Designing a nanobody against a Bifidobacterium ATPase-like protein

The target is an ATPase (AAA superfamily)-like protein from Bifidobacterium, possibly a single domain of it.

Target sequence: MESADQLFTSQYRGNLYENMVVVEIVKRYQALGREPKLFYWRDSNKKEIDLIIEKGGRPLYAVEVKSSSSFNPKSFEILEDLAPDFGLPVDNRFVVYGGDESFATSHGQVIGITDLGRLVG

Starting nanobody, numbered sequentially along the chain: QVQLQESGGGSVQPGGSLTLSCAASGYDSRITHMGWFRQAPGKENEGVAAIKISDDSTTYADSVKGRFTISRDNAKDTVYLRMNSLKPEDTAIYYCASLATFGGRLNIWYYWGQGTQVTVSS

Here is the predicted structure of the unmutated complex.
Amino acid sequence: MESADQLFTSQYRGNLYENMVVVEIVKRYQALGREPKLFYWRDSNKKEIDLIIEKGGRPLYAVEVKSSSSFNPKSFEILEDLAPDFGLPVDNRFVVYGGDESFATSHGQVIGITDLGRLVG
Amino acid sequence: QVQLQESGGGSVQPGGSLTLSCAASGYDSRITHMGWFRQAPGKENEGVAAIKISDDSTTYADSVKGRFTISRDNAKDTVYLRMNSLKPEDTAIYYCASLATFGGRLNIWYYWGQGTQVTVSS
Repeated sequence: MESADQLFTSQYRGNLYENMVVVEIVKRYQALGREPKLFYWRDSNKKEIDLIIEKGGRPLYAVEVKSSSSFNPKSFEILEDLAPDFGLPVDNRFVVYGGDESFATSHGQVIGITDLGRLVG
Repeated sequence: QVQLQESGGGSVQPGGSLTLSCAASGYDSRITHMGWFRQAPGKENEGVAAIKISDDSTTYADSVKGRFTISRDNAKDTVYLRMNSLKPEDTAIYYCASLATFGGRLNIWYYWGQGTQVTVSS
């Protein structure tokens, strides 16, 4: 029997923004006739990556989702910690946020909600 | 693909009752649950109730336990939310949604209706 937290909110910590971003990513793949291979990651120390996108049986992108319309560089901290374990270079580390502008940083790529097509690999 | 359409919203006085309906059309073998979410003005969207397709087991948010009941009618592809003892804080847009599992690991509330307004006021 699933708890309310696990069913409604525990994967996404009490809000649906992450859920809706992932839905939009899936729709972008499906528009090209493809089914994406996605998973959520949590290690034994309870560190989490919101979304891993796979291609060809291996990790391709690691994604963190933030609802703020203002980008916070600290949003890359968990990706810097965990993405190397997946063999993912800086260019394949993404922060999706609530703002409109997309740009690269020394820590990875920042993607606004209008540019989610960049996550279709 | 699945489409969801809510109905049954409206205005009631505190202590009143309403039943919401969600008609589902289409098919997706990945769907494991149907559920209801709500969003009150100025607040985040929150889960209200869900029903598991495989065995009809139900899950409720603490704020609605004992007052709301989710059920479904397989013959009509319809999910219901019966709401009793309504309070002003139950005022919200109510959304029907389907939980789908991708790759056997990732659970996403993937299909959503357009919502139906419930207003509880004196």

All structures and binding effects here are predicted by computation, not measured in a laboratory.

Problem: In the starting binder, T59 in CDR2 rests on target A4 and L7. In CDR3, F102 touches target V26, while Y110 lies against target V23 and V26 and hydrogen-bonds to Q30. Does T59V/F102P/Y110I compromise predicted binding?

Solution: Yes, it compromises it, and the starting design remains the running best. The variant has no reliable pose. Removing aromatic rings from the target helix carrying V26 may be costly, but no single mutation can be blamed.

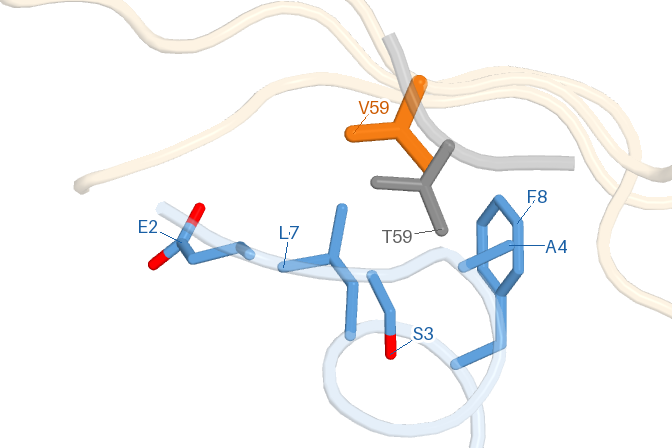
T59V near target A4, L7 and F8, with the old side chain in gray, the new one in orange and target residues in blue. In every panel, a dashed line is a polar contact in that particular model; a bond that most other predictions lack is treated as absent in the text.

Problem: Binder H33 in CDR1 touches target L7, while R105 and L106 in CDR3 lie on target strand residues F39 and L38, respectively. Is H33V/R105I/L106W predicted to bind more tightly than the running best?

Solution: No; predicted binding is much weaker, and the variant is dropped. Its placement is uncertain, though the lost charge at 105 and added bulk at 106 are plausible causes.

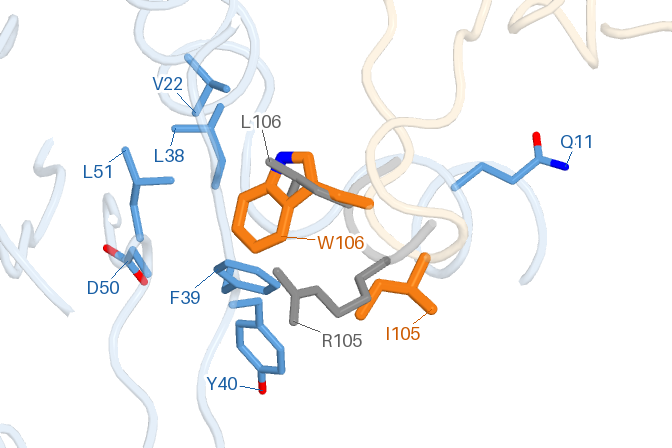
L106W and R105I near target L38, F39 and Y40.

Problem: Binder R30 in CDR1 forms a salt bridge with target E35, N107 in CDR3 grazes target Q11, and Y110 contacts target V23, V26 and Q30. Is R30T/N107Q/Y110N a better predicted binder than the running best?

Solution: No, it is a poorer one and is set aside. No dependable pose emerges, but giving up both a charge pair and an aromatic ring could explain the decline.

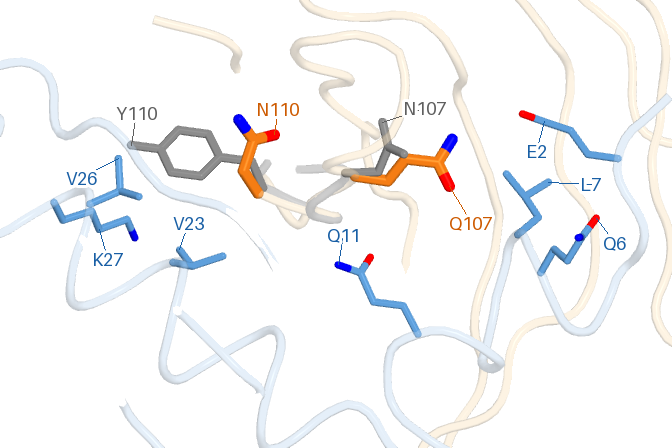
Y110N and N107Q, laid onto the earlier design's pose, near target Q11, V23 and V26.

Problem: Binder G103 in CDR3 has no steady contact with the target. Does G103D compromise predicted binding relative to the running best?

Solution: No, it is a large improvement and becomes the running best. D103 forms a salt bridge with target K37. Since this mutation comes alone, the gain belongs to it, probably because the carboxylate pairs with a positive charge that glycine leaves unused.

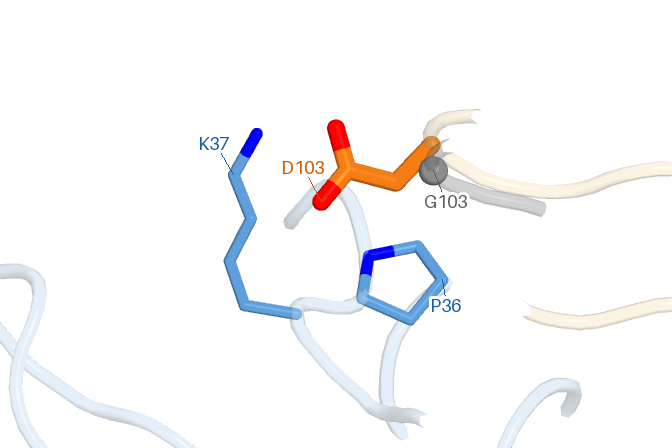
G103D beside target P36 and K37.

Problem: Binder L106 now touches target V22 and L38, and I108 touches target N19, V22 and V23. Y110 covers target V23, V26 and K27 and hydrogen-bonds to Q30. Is L106I/I108L/Y110F predicted to bind more tightly than the running best?

Solution: Yes, it is, and all three mutations are carried forward. I106 meets target Q11, L38 and F39, and L108 sits on target V22 and V23. F110 keeps the ring contacts without the hydrogen bond. A better hydrophobic fit may outweigh that lost bond, though the trial cannot apportion the credit.

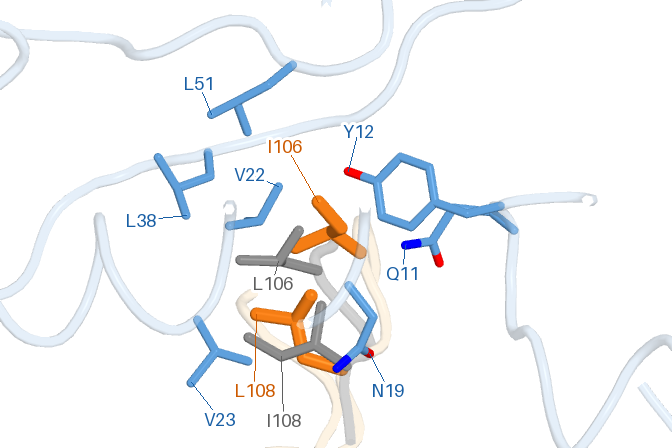
L106I and I108L among target Q11, V22, V23 and L38.

Problem: Binder D103 pairs with target K37, R105 lies on target F39 and pairs with E54, and I106 touches target Q11, L38 and F39. Is D103G/R105Y/I106L a better predicted binder than the running best?

Solution: No, it is far poorer and is discarded. G103 loses contact, Y105 only brushes target Q11, and L106 touches target Q11, Y12 and L38. The salt bridges to K37 and E54 both vanish, a likely cause given the earlier effect of G103D.

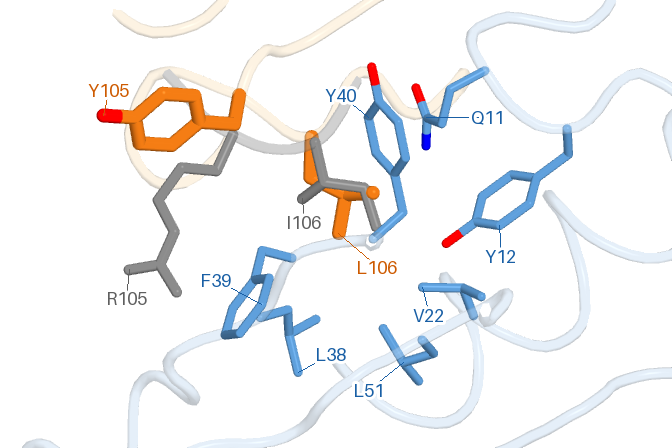
I106L and R105Y near target Q11, Y12, L38 and F39.

Problem: Binder A50 in CDR2 sits against target L7 and F8, whereas A100 and T101 in CDR3 make no steady target contact. Does A50G/A100V/T101S compromise predicted binding relative to the running best?

Solution: No, it is an improvement, and this variant becomes the running best. G50 only grazes target L7 and F8, V100 and S101 still make no steady contact, and binder I106 gains target Y40. The mutated residues' own contacts do not explain the gain; CDR3 may settle differently.

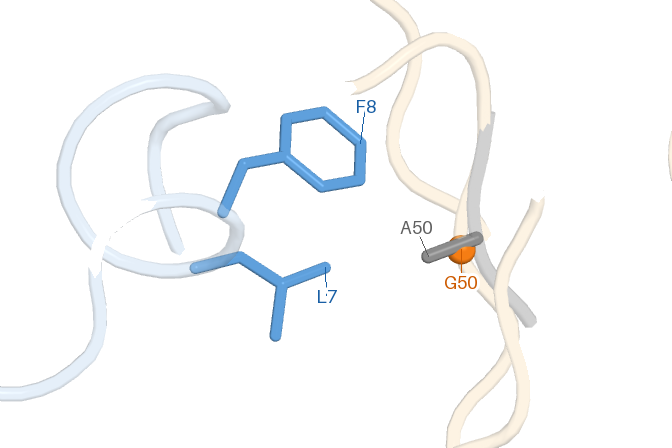
A50G beside target L7 and F8.

Problem: Binder G50 lightly touches target L7 and F8, L99 in CDR3 grazes target L7, and the backbone of N107 hydrogen-bonds to target Q11. Is G50Y/L99P/N107Q predicted to bind more tightly than the running best?

Solution: No; predicted binding is much weaker, so nothing is kept. Y50 presses on target F8, P99 makes no steady contact, and Q107 only skims target N19. The pose shifts, with binder H33 leaving target L7 and T59 leaving target A4 and L7. Tyrosine may crowd that helix, or proline may distort CDR3.

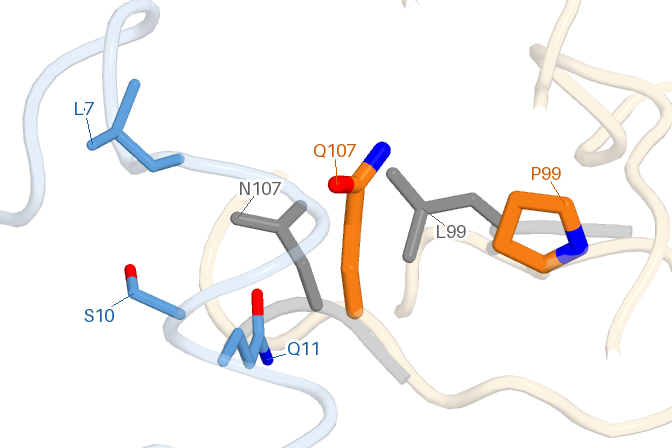
N107Q and L99P near target L7, S10 and Q11.

Problem: Binder T59 rests on target A4 and L7. Is T59P a better predicted binder than the running best?

Solution: No, they are about on par, and T59 stays. P59 touches the same target residues, although binder L108 loses target N19. This suggests that the contact at 59 does not depend on threonine's hydroxyl.

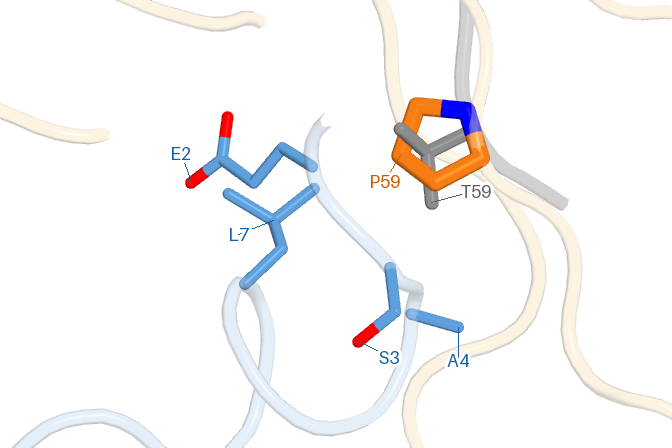
T59P near target A4 and L7.

Problem: Binder F110 lies across target V23, V26 and K27. Does F110S compromise predicted binding relative to the running best?

Solution: Yes, severely, and F110 is retained. S110 has no steady target contact. Serine is probably too small and polar to cover the valines and the hydrocarbon stretch of the lysine on this helix.

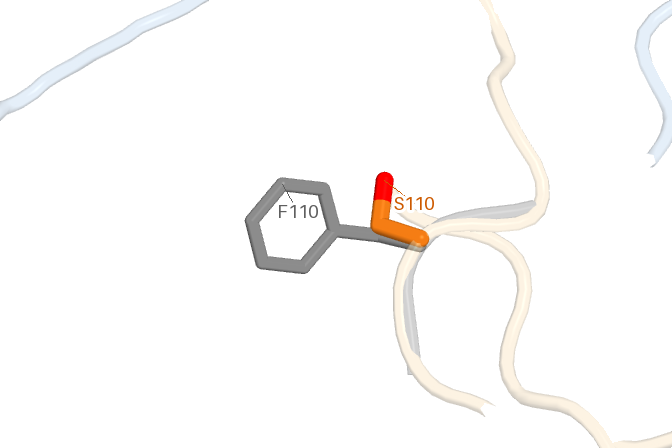
F110S, with the old binder laid onto the new pose and no target residue close enough to be drawn.

Problem: Binder G50 grazes target L7 and F8, V100 has no steady contact, and F110 covers target V23, V26 and K27. Is G50A/V100A/F110Y predicted to bind more tightly than the running best?

Solution: No; predicted binding is weaker, and these reversions are not adopted. A50 again sits against target L7 and F8, A100 has no steady contact, and Y110 keeps the ring contacts while regaining the hydrogen bond to target Q30. The contacts do not explain the decline, a reminder that added interactions need not improve a design.

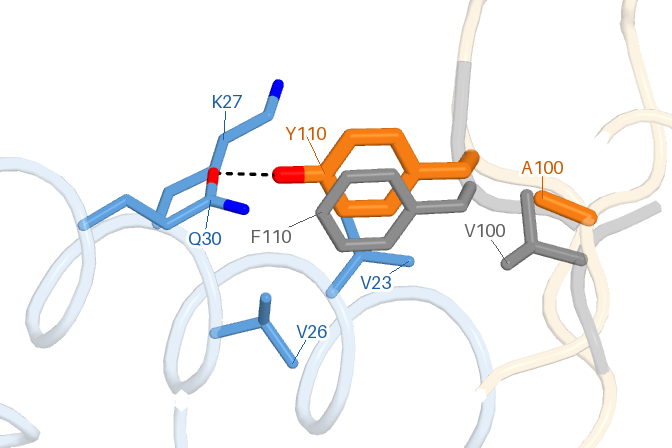
F110Y and V100A near target V23, V26, K27 and Q30.

Problem: Binder I106 lies along target L38, F39 and Y40. Is I106V a better predicted binder than the running best?

Solution: No, it is a poorer one, so I106 stays. V106 holds target L38 and F39 but loses Y40. Valine has the same branching with one carbon fewer, and apparently falls short of filling the site.

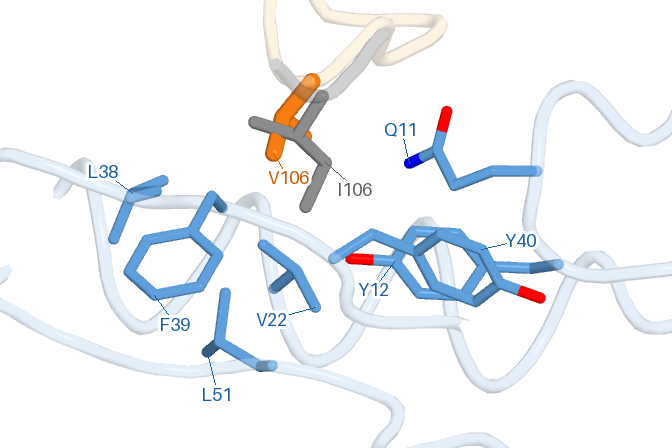
I106V beside target L38, F39 and Y40.

Problem: Binder R105 lies on target F39, pairs with E54 and shares a backbone-to-backbone hydrogen bond with Y40. L108 touches target N19, V22 and V23, and F110 covers target V23, V26 and K27. Does R105K/L108N/F110Y compromise predicted binding relative to the running best?

Solution: Yes, greatly, and the variant is rejected. Without a trustworthy pose, the cause is uncertain. Lysine keeps the charge but lacks arginine's flat guanidinium group, and asparagine is a polar partner for valines.

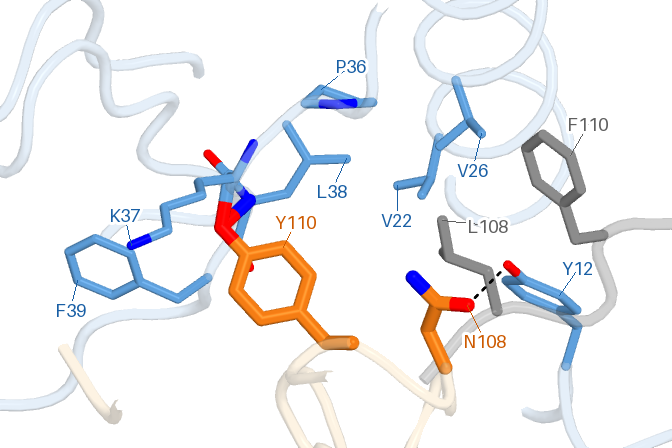
L108N and F110Y near target V22, V26 and L38.

Problem: Binder N107 hydrogen-bonds to target Q11 through its backbone. Is N107Y predicted to bind more tightly than the running best?

Solution: No, predicted binding is essentially unchanged, and N107 stays. Y107 makes backbone hydrogen bonds to target S10 and Q11. An interaction made by the main chain can survive a very different side chain, which probably explains the tolerance.

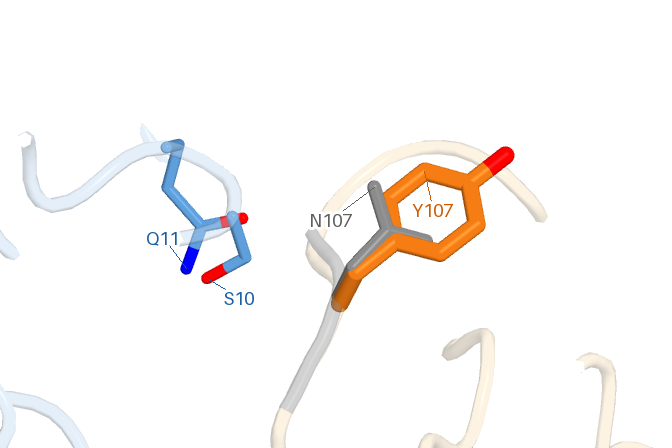
N107Y beside target S10 and Q11.

Problem: Binder H33 touches target L7 and hydrogen-bonds to E2, L99 grazes target L7, and F110 covers target V23, V26 and K27. Is H33Y/L99K/F110L a better predicted binder than the running best?

Solution: No, it is far poorer and is not kept. The model cannot place it reliably. A larger ring at 33, a charge near target L7 or the missing ring at 110 could each contribute.

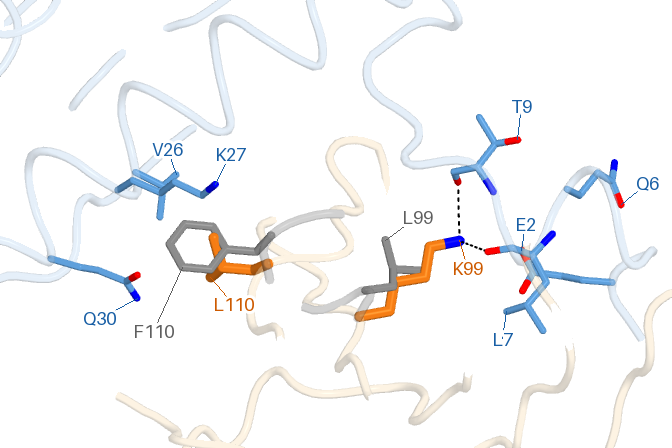
F110L and L99K near target L7, V26 and K27.

Problem: Binder F102 touches target V26, R105 engages target F39, Y40 and E54, and L108 touches target N19, V22 and V23. Does F102V/R105I/L108T compromise predicted binding relative to the running best?

Solution: Yes, heavily, and the running best stands. No pose is convincing. The mutations shrink hydrophobic side chains facing the target helix and remove the charge that pairs with target E54, so several losses may combine.

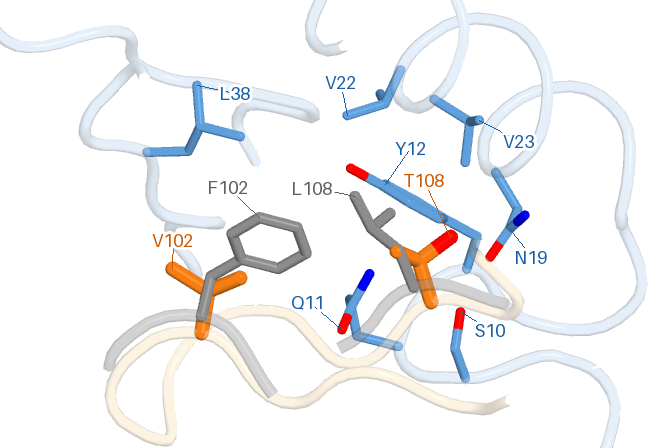
L108T and F102V, laid onto the earlier design's pose, near target N19, V22 and V23.

Problem: Binder L99 grazes target L7, D103 pairs with target K37, and the backbone of N107 bonds to target Q11. Is L99Y/D103E/N107H predicted to bind more tightly than the running best?

Solution: No; predicted binding is much weaker, and the variant is dropped. Its pose is unresolved. Since 107 tolerates tyrosine, bulk at 99 or the longer acid at 103 seems the likelier cause, though neither is tested alone.

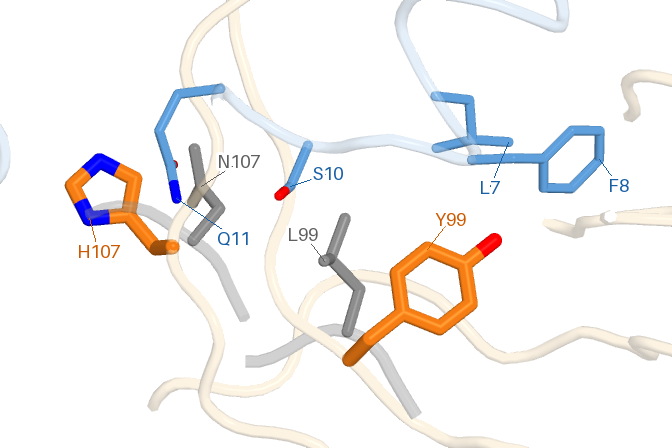
N107H and L99Y, laid onto the earlier design's pose, near target L7, S10 and Q11.

Problem: Binder I106 sits against target L38, F39 and Y40. Is I106W a better predicted binder than the running best?

Solution: No, it is far poorer, and I106 is retained. W106 touches target Q11, V22, L38 and F39 and hydrogen-bonds to the L38 backbone. However, it loses target Y40, and binder R105 loses its salt bridge to target E54. The bulky indole probably displaces the loop along the strand.

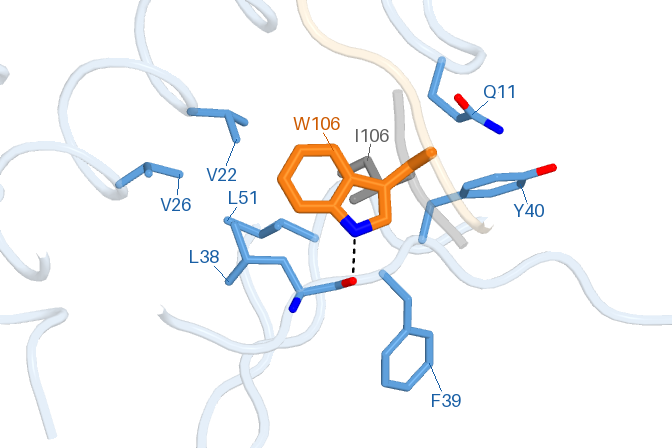
I106W among target Q11, V22, L38 and F39.

The best design overall carries A50G/A100V/T101S/G103D/L106I/I108L/Y110F. It has a confidently modelled interface and is predicted to bind far better than the start.

Final sequence: QVQLQESGGGSVQPGGSLTLSCAASGYDSRITHMGWFRQAPGKENEGVAGIKISDDSTTYADSVKGRFTISRDNAKDTVYLRMNSLKPEDTAIYYCASLVSFDGRINLWFYWGQGTQVTVSS

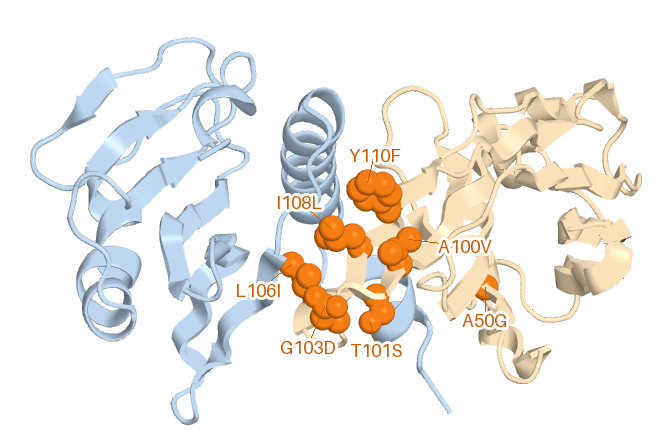
The final complex, with the target in pale blue, the binder in pale orange and side chains that differ from the start as orange spheres.

The predictions favor a CDR3 that combines matched charges with closely fitted hydrophobic side chains. Against the target's strands, they favor aspartate at binder 103 for K37, arginine at 105 for F39 and E54, and isoleucine at 106 for L38 to Y40. Against the helix spanning target N19 to K27, they favor F110, supported by L108 and F102. The evidence is firmest at 103, 106 and 110, where mutations are tested alone.

The modelled interface also keeps binder W109, F37, N45 and W112 on the patch formed by target L7, F8, L16 and M20, though no trial varies them. Binder R30 pairs with target E35, and H33 meets target E2 and L7. The predictions favor G50, V100 and S101 as a group, and tolerate proline at 59 or tyrosine at 107. They argue against removing the salt bridges, placing a small polar residue at 110, or making 106 as small as valine or as large as tryptophan.